Substitutions in a minibinder against an adhesin biosynthesis regulator

Our target was an adhesin biosynthesis transcription regulatory family protein from Enterobacteriaceae.

Target sequence: MRDNCLFLTKTQGESLMPGEMPEFQFWLLVEISPIHSEKIILALKDFLVMGYSRKEVCERHNVSPGYFSGALGRFQRVHLTVVQLTPYYSQPKKYMLDKFSDAG

Starting minibinder: GISEKMEEFVEKYAEVLALVIKAKAEGGYSKEVFDMIDEAENYRFYLFSTYYGEIPYSSVFEPVTDEEFEKELDLAIALLEKIKAALQ

Predicted starting complex, target first:
Amino acid sequence: MRDNCLFLTKTQGESLMPGEMPEFQFWLLVEISPIHSEKIILALKDFLVMGYSRKEVCERHNVSPGYFSGALGRFQRVHLTVVQLTPYYSQPKKYMLDKFSDAG
Amino acid sequence: GISEKMEEFVEKYAEVLALVIKAKAEGGYSKEVFDMIDEAENYRFYLFSTYYGEIPYSSVFEPVTDEEFEKELDLAIALLEKIKAALQ
Repeated sequence: MRDNCLFLTKTQGESLMPGEMPEFQFWLLVEISPIHSEKIILALKDFLVMGYSRKEVCERHNVSPGYFSGALGRFQRVHLTVVQLTPYYSQPKKYMLDKFSDAG
Repeated sequence: GISEKMEEFVEKYAEVLALVIKAKAEGGYSKEVFDMIDEAENYRFYLFSTYYGEIPYSSVFEPVTDEEFEKELDLAIALLEKIKAALQ
């Protein structure tokens, strides 16, 4: 197996930082995640997409710090799993189409 | 103490999991129960990661005092009792 695929998986990071996740990516991860409670989903969005602090998010959504950390950890595990799956879904079809582009 | 409460949490979580599996096989449960189960998993992830020293995602977990940890344990146990009551 190519080291590039494994390295890319590792280099996408161990931790999700506040305010760095595009909103569309967030909702895709939510859709496949085991996390379903609306309250905690909105708290995660405030942190990951909007960049509010942990303290502000916990106060706003009335969740305990440990509970939030647990939810964030579960969400990050989903994110990292998707990153690890990416090489298996790399686009053989797209790759073939790109090879055929500009033939004309 | 904390170790005794952690054992209580583990036992109640296993009991609730068995009830969830049974309820799912028997036709499922309400969205409210589904959401409570989901919330309990947030506590479980936090408690196990913190107490047993499992590999944490470092930016996810901040240092916690014994008092703060026990408060999370109390909340988690109370939630499990609520779920158990709803599934019986």

All structures and effects on binding were computed, and none was tested at the bench.

We began with F45→Y in the binder's second helix, which the model classed as affinity-preserving relative to the starting design, our first reference. Phenylalanine lay against G70, G73 and R74 of the target, and tyrosine covered the same residues. Glycines leave a flat patch on a helix where a ring can settle, and the added hydroxyl apparently mattered little. The reference kept F45.

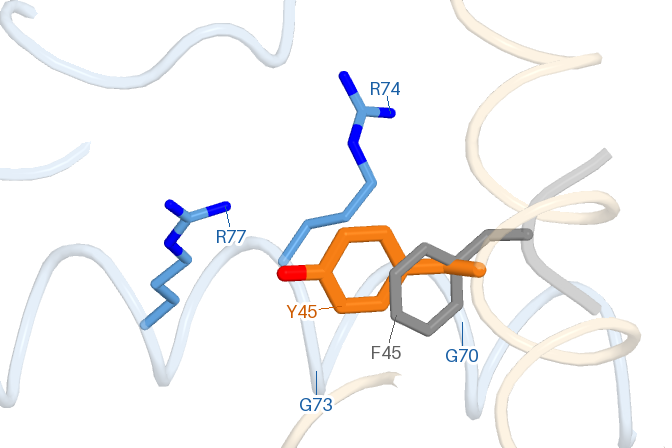
F45→Y beside target G70, G73, R74 and R77, with the old side chain gray, the new one orange and the target's residues blue. Dashes in these pictures mark polar contacts in a single prediction; the text goes by what most predictions agree on, which may be fewer bonds.

Compared with the reference, E72→L in the binder's third helix was predicted to reduce affinity sharply. The glutamate had rested against target G66 and formed hydrogen bonds to its backbone and to target S64. Leucine has no way to make those bonds, which may be why the mutant could not be placed reliably on the target. We kept E72.

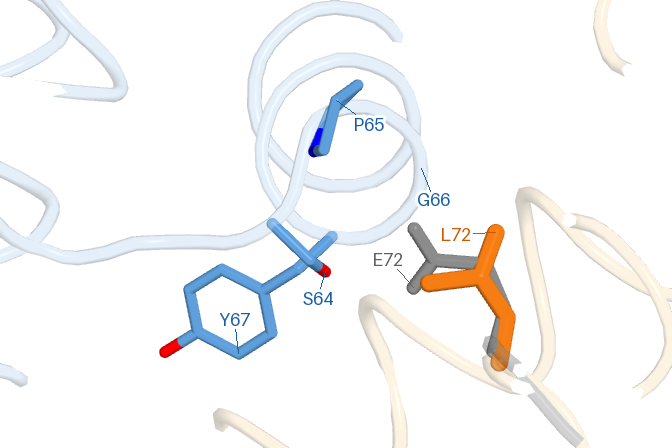
E72→L overlaid on the reference pose, near target S64, P65, G66 and Y67.

E54→G, in the loop after the binder's second helix, made for a better predicted binder. Neither residue touched the target consistently. Elsewhere, binder F34 gained a backbone hydrogen bond to target H36, and binder D35 and D38 met target S37, while some contacts dropped away, including binder N42's hydrogen bond to target Y67. Glycine may have let the loop relax, but the contacts did not establish a cause. This mutant became the reference.

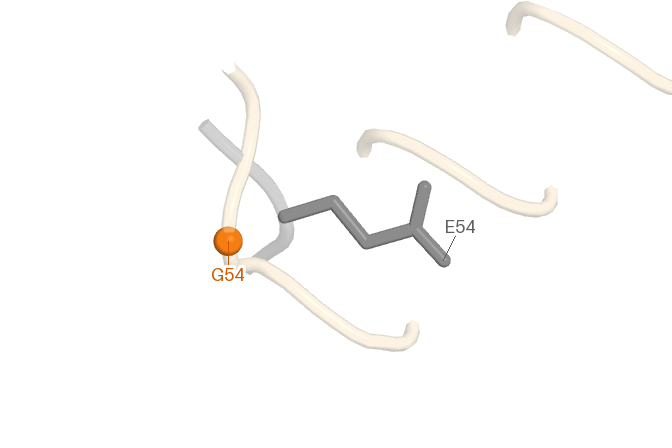
E54→G, with no target residue close enough to be drawn.

F34→R, in the second helix, probably left the binder holding the target far less tightly, according to the model. Phenylalanine had leaned against target H36 and bonded to it through the backbone. Arginine still touched that histidine and made a hydrogen bond to it, so simply reaching H36 was not enough. I would infer that an uncharged ring suited it better than a flexible, positive chain. F34 stayed.

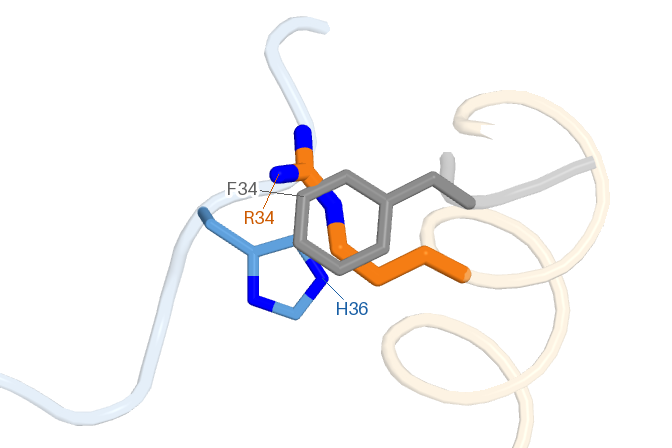
F34→R beside target H36.

Versus the reference, N42→S was computed to bind about equally well. Asparagine, in the middle of the second helix's binding face, touched target Y67, G70 and A71 and made a hydrogen bond to target R74. Serine did all of the same, which suggested that a compact polar residue could do this job without an amide. With no clear gain, we retained N42.

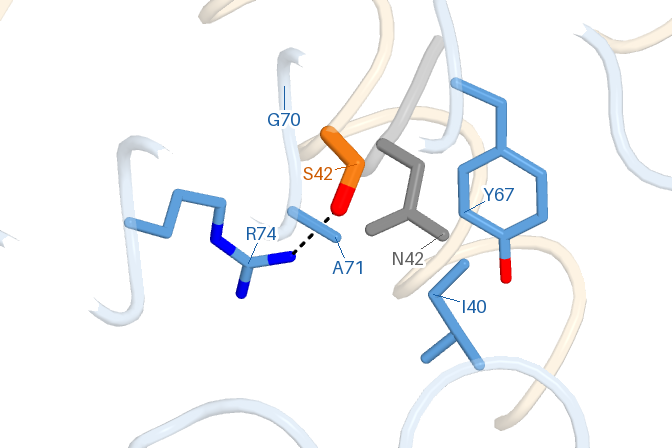
N42→S among target I40, Y67, G70, A71 and R74.

The mutant F34→V was classed as strongly affinity-lowering in the prediction. Valine made no lasting contact where phenylalanine had met target H36, and binder D35 and D38 lost their packing against target S37. Valine is hydrophobic, but it is short and a poorer helix former. Taken with the arginine result, this pointed to the ring's size and shape as the useful features, and we kept it.

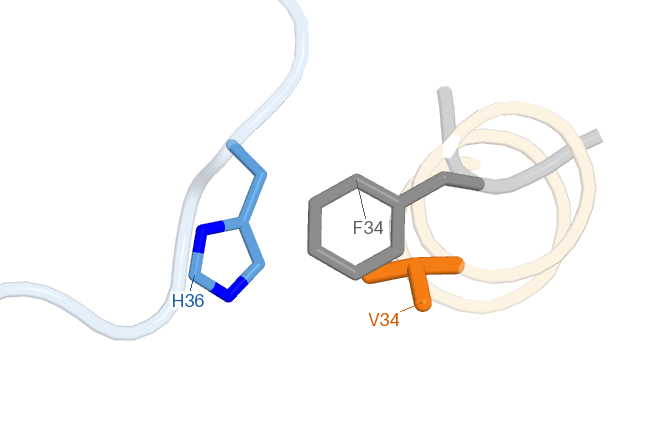
F34→V beside target H36.

D38→N, set against the reference, was predicted to cut affinity heavily. This aspartate in the second helix had made hydrogen bonds to the backbone of target H36 and S37, and engaged target R74 through both a salt bridge and a backbone hydrogen bond. Asparagine lost those bonds, though it still touched H36 and found the backbone of target P34. Since the two side chains are nearly the same size, the charged carboxylate was probably what counted. D38 remained.

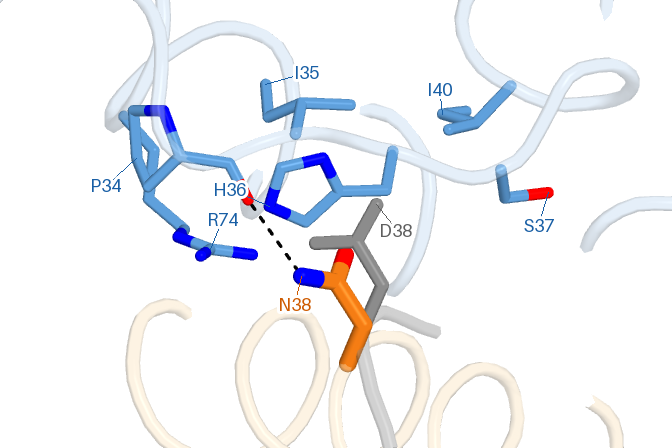
D38→N near target P34, I35, H36, S37, I40 and R74.

R44→H, also in the second helix, made for a much worse binder in the model. Neither side chain had a consistent partner on the target, so direct contacts did not explain the result. Binder D35 and D38 did lose some packing around target S37 and I40. Perhaps arginine supported the binder's own helix, but that was only a guess. We left R44 in place.

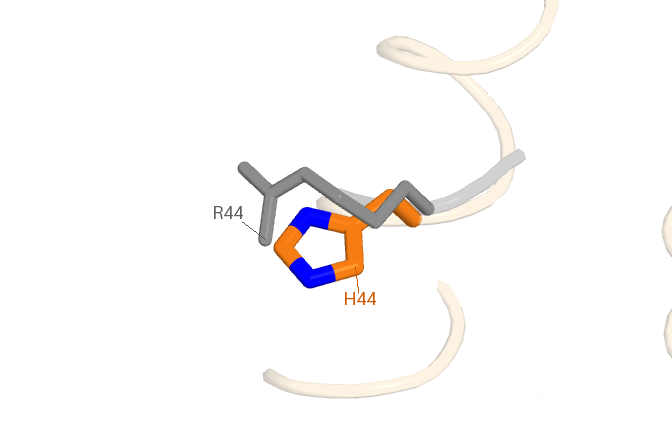
R44→H, with no target residue near enough to be shown.

I55→S, next to the glycine in the binder's loop, probably tightened binding, going by the prediction. Neither isoleucine nor serine engaged the target steadily. Farther along the loop, however, binder E62 gained a backbone hydrogen bond to target S69. A small polar residue may have helped the loop settle against the target, although that link was unproven. The reference now carried E54→G/I55→S.

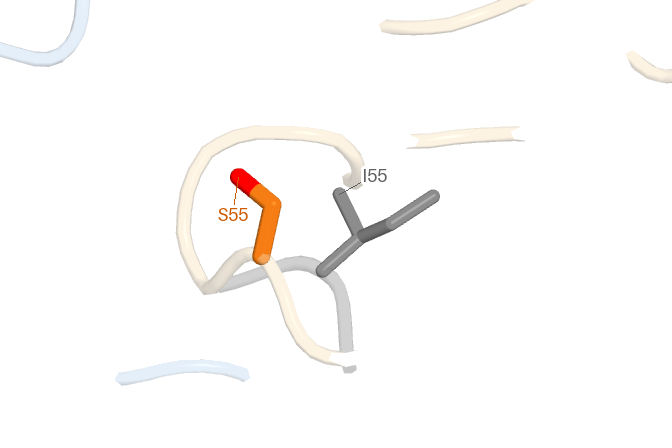
I55→S, with no target residue within drawing range.

Versus this new reference, D38→S was modelled as binding far worse. Serine kept only the backbone hydrogen bond to target R74, giving up the salt bridge and the contacts with target H36, S37 and I40. As with asparagine, a neutral polar group seemed unable to stand in for a carboxylate that linked the target's loop to its arginine. The aspartate stayed.

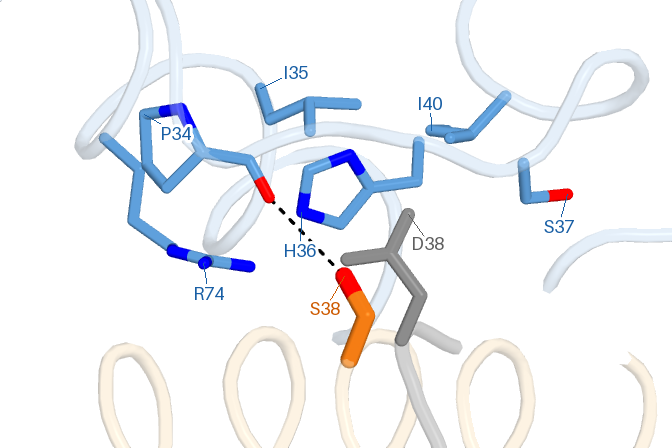
D38→S near target P34, I35, H36, S37, I40 and R74.

At the same position, the calculation marked D38→Y as severely affinity-lowering. It produced no trustworthy arrangement of the complex, so I had no new contacts to compare with the aspartate's network. Tyrosine removed the charge and added considerable bulk. Crowding may have contributed, but the missing carboxylate was the feature shared by all the substitutions here. Again we kept D38.

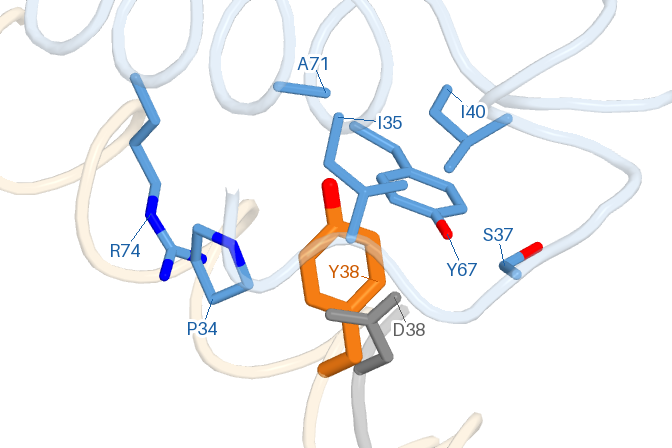
D38→Y near target P34, I35, S37, I40, Y67, A71 and R74.

Relative to the reference, D35→P was predicted to weaken binding greatly. Aspartate had rested against target S37, whereas proline had no stable contact. The binder's neighbouring F34 also lost its backbone bond to target H36, and its D38 lost packing against target S37 and I40. Proline lacks the backbone hydrogen that a helix needs, so it plausibly distorted this part of the second helix. D35 was retained.

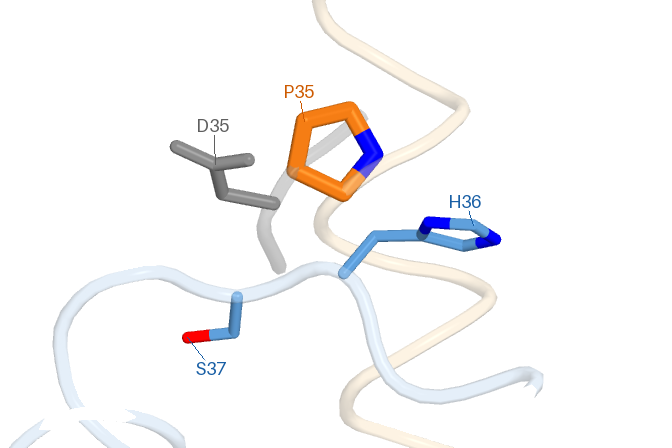
D35→P beside target H36 and S37.

One turn along that helix, E39→M made for a far poorer predicted binder. Glutamate had touched target I40 and Y67, and methionine kept only Y67, while nearby binder residues lost contacts with target H36 and S37. A hydrophobic chain might look suited to such neighbours. The negative charge may have been useful near the target's K39, though no salt bridge was seen there. The binder's E39 stayed.

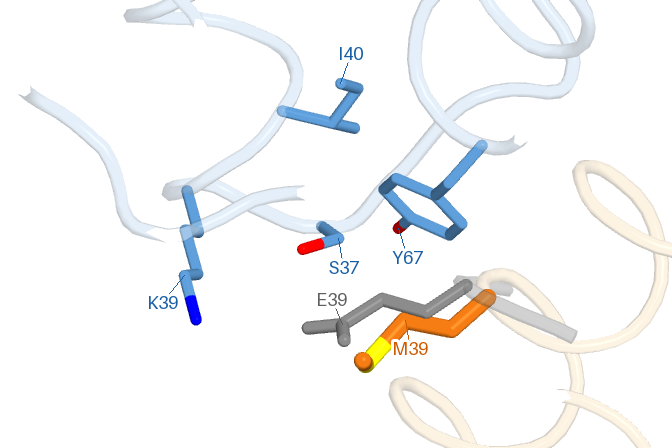
E39→M near target S37, K39, I40 and Y67.

L75→K, in the third helix, probably left binding much weaker, as modelled. Leucine only grazed target S64, and lysine made fuller contact with it, while contacts with target H36 and S37 were lost elsewhere. More contact at this position evidently did not help. Lysine might have disturbed the binder's own packing or distracted its nearby E72, but the structure settled neither idea. We kept L75.

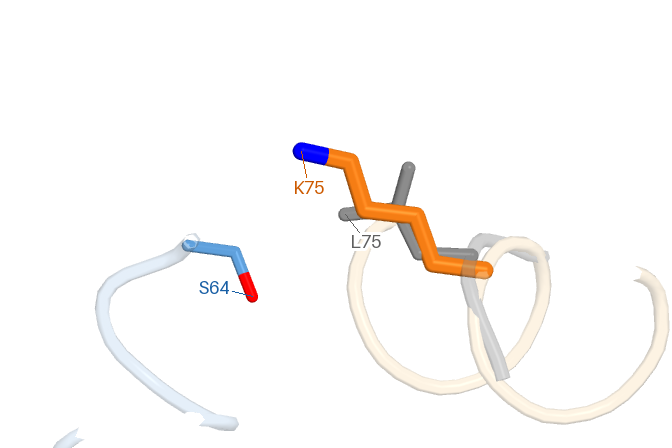
L75→K beside target S64.

Versus the reference, E72→Q was predicted to bind far worse. The hydrogen bonds to target S64 and the G66 backbone could no longer be assessed, because the model found no dependable binding position. Glutamine preserves glutamate's length and can form hydrogen bonds, so charge was the likely difference. G66 sits at the start of a target helix, where exposed backbone NH groups generally welcome a carboxylate. E72 remained.

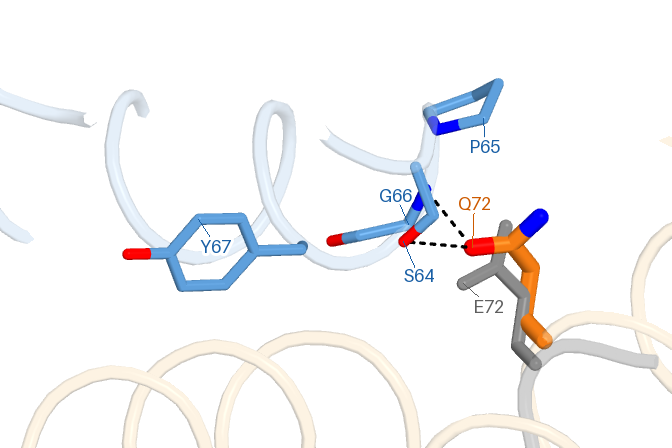
E72→Q near target S64, P65, G66 and Y67.

The mutant E72→T was likewise classed as strongly affinity-lowering by the model, and its placement on the target was uncertain. Threonine offered a hydroxyl, but neither the charge nor the reach with which glutamate had met target S64 and G66. Hydrophobic, amide and hydroxyl replacements had now fared alike, consistent with a need for the carboxylate. The reference was unchanged.

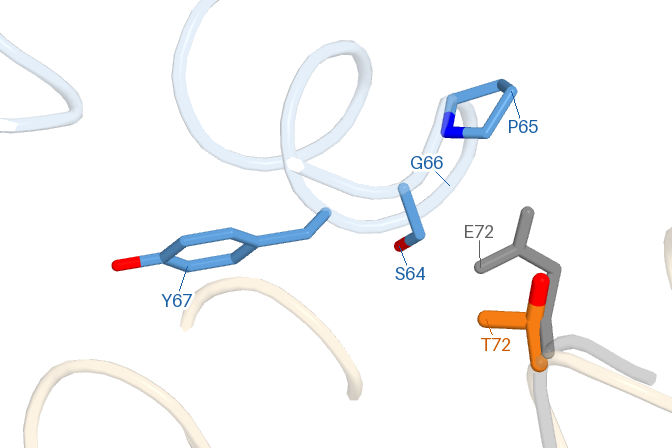
E72→T near target S64, P65, G66 and Y67.

F45→D, compared with the reference, was predicted to lower affinity drastically. The ring had covered target G73 and R74, and without it no convincing complex emerged. One might have expected aspartate to pair with that arginine. Yet tyrosine had been tolerated here, which suggested that this flat patch wanted a broad aromatic surface and was poorly served by a small charged group. We kept F45.

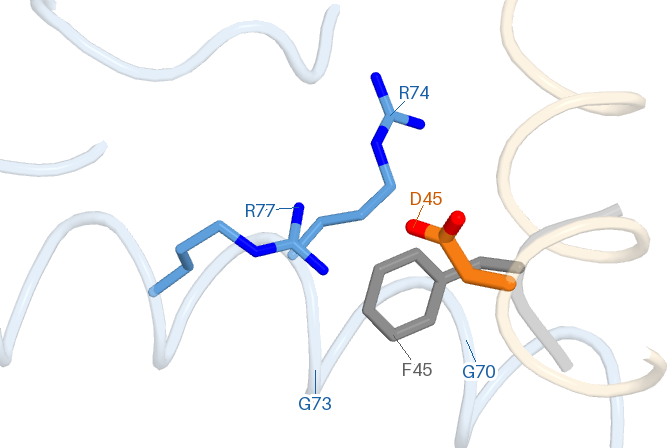
F45→D beside target G70, G73, R74 and R77.

F61→M, in the binder's loop, made for an essentially unchanged binder in the prediction. Both side chains lay against target S69, so a flexible hydrophobic chain seemed an adequate replacement for the ring. Binder E62 lost its backbone hydrogen bond to S69 at no evident cost, a caution against crediting that bond alone for the earlier gain from I55→S. The reference kept F61.

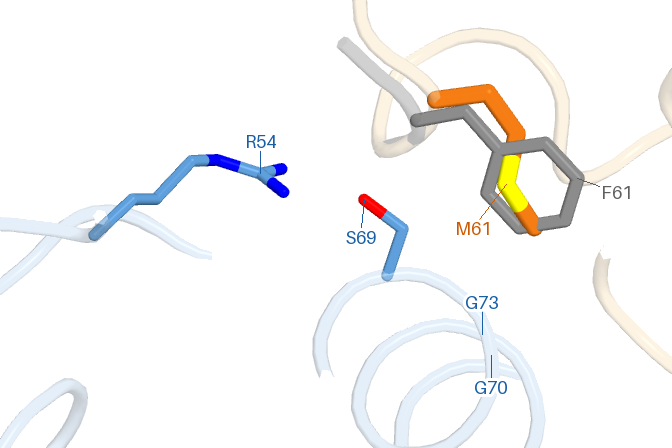
F61→M near target R54, S69, G70 and G73.

The best design overall was therefore E54→G/I55→S. It was predicted to bind far better than the starting design, with a confidently modelled interface, although neither substituted residue held a contact with the target.

Final minibinder: GISEKMEEFVEKYAEVLALVIKAKAEGGYSKEVFDMIDEAENYRFYLFSTYYGGSPYSSVFEPVTDEEFEKELDLAIALLEKIKAALQ

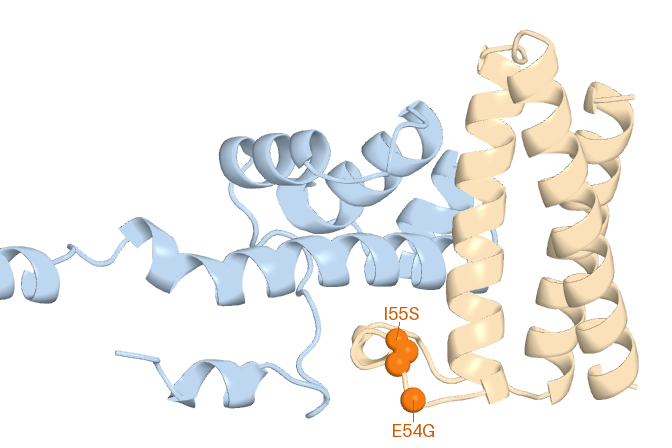
The whole final complex, with the target pale blue, the binder pale orange and the side chains that differ from the start as orange spheres.

So what did this target want? Above all, the predictions favored carboxylates at binder positions 38 and 72: an aspartate joining the target's H36 and S37 backbone to its R74, and a glutamate meeting its S64 and G66. They also favored phenylalanine at binder position 34, against target H36, and phenylalanine or tyrosine at 45, over target G73 and R74. Binder position 42 accepted asparagine or serine, and 61 accepted phenylalanine or methionine. The binder's E41, Y43, Y46, Y57, V60 and E62 completed the interface, with E62 forming a salt bridge to target R54, but these were never varied.

The predictions argued against neutral replacements for either key carboxylate, valine or arginine at binder position 34, proline at 35, methionine at 39 and aspartate at 45. They also favored keeping the binder's R44 and L75, despite their having little or no target contact. And in the binder's loop at 54 and 55, just outside the interface, they favored the small side chains of glycine and serine.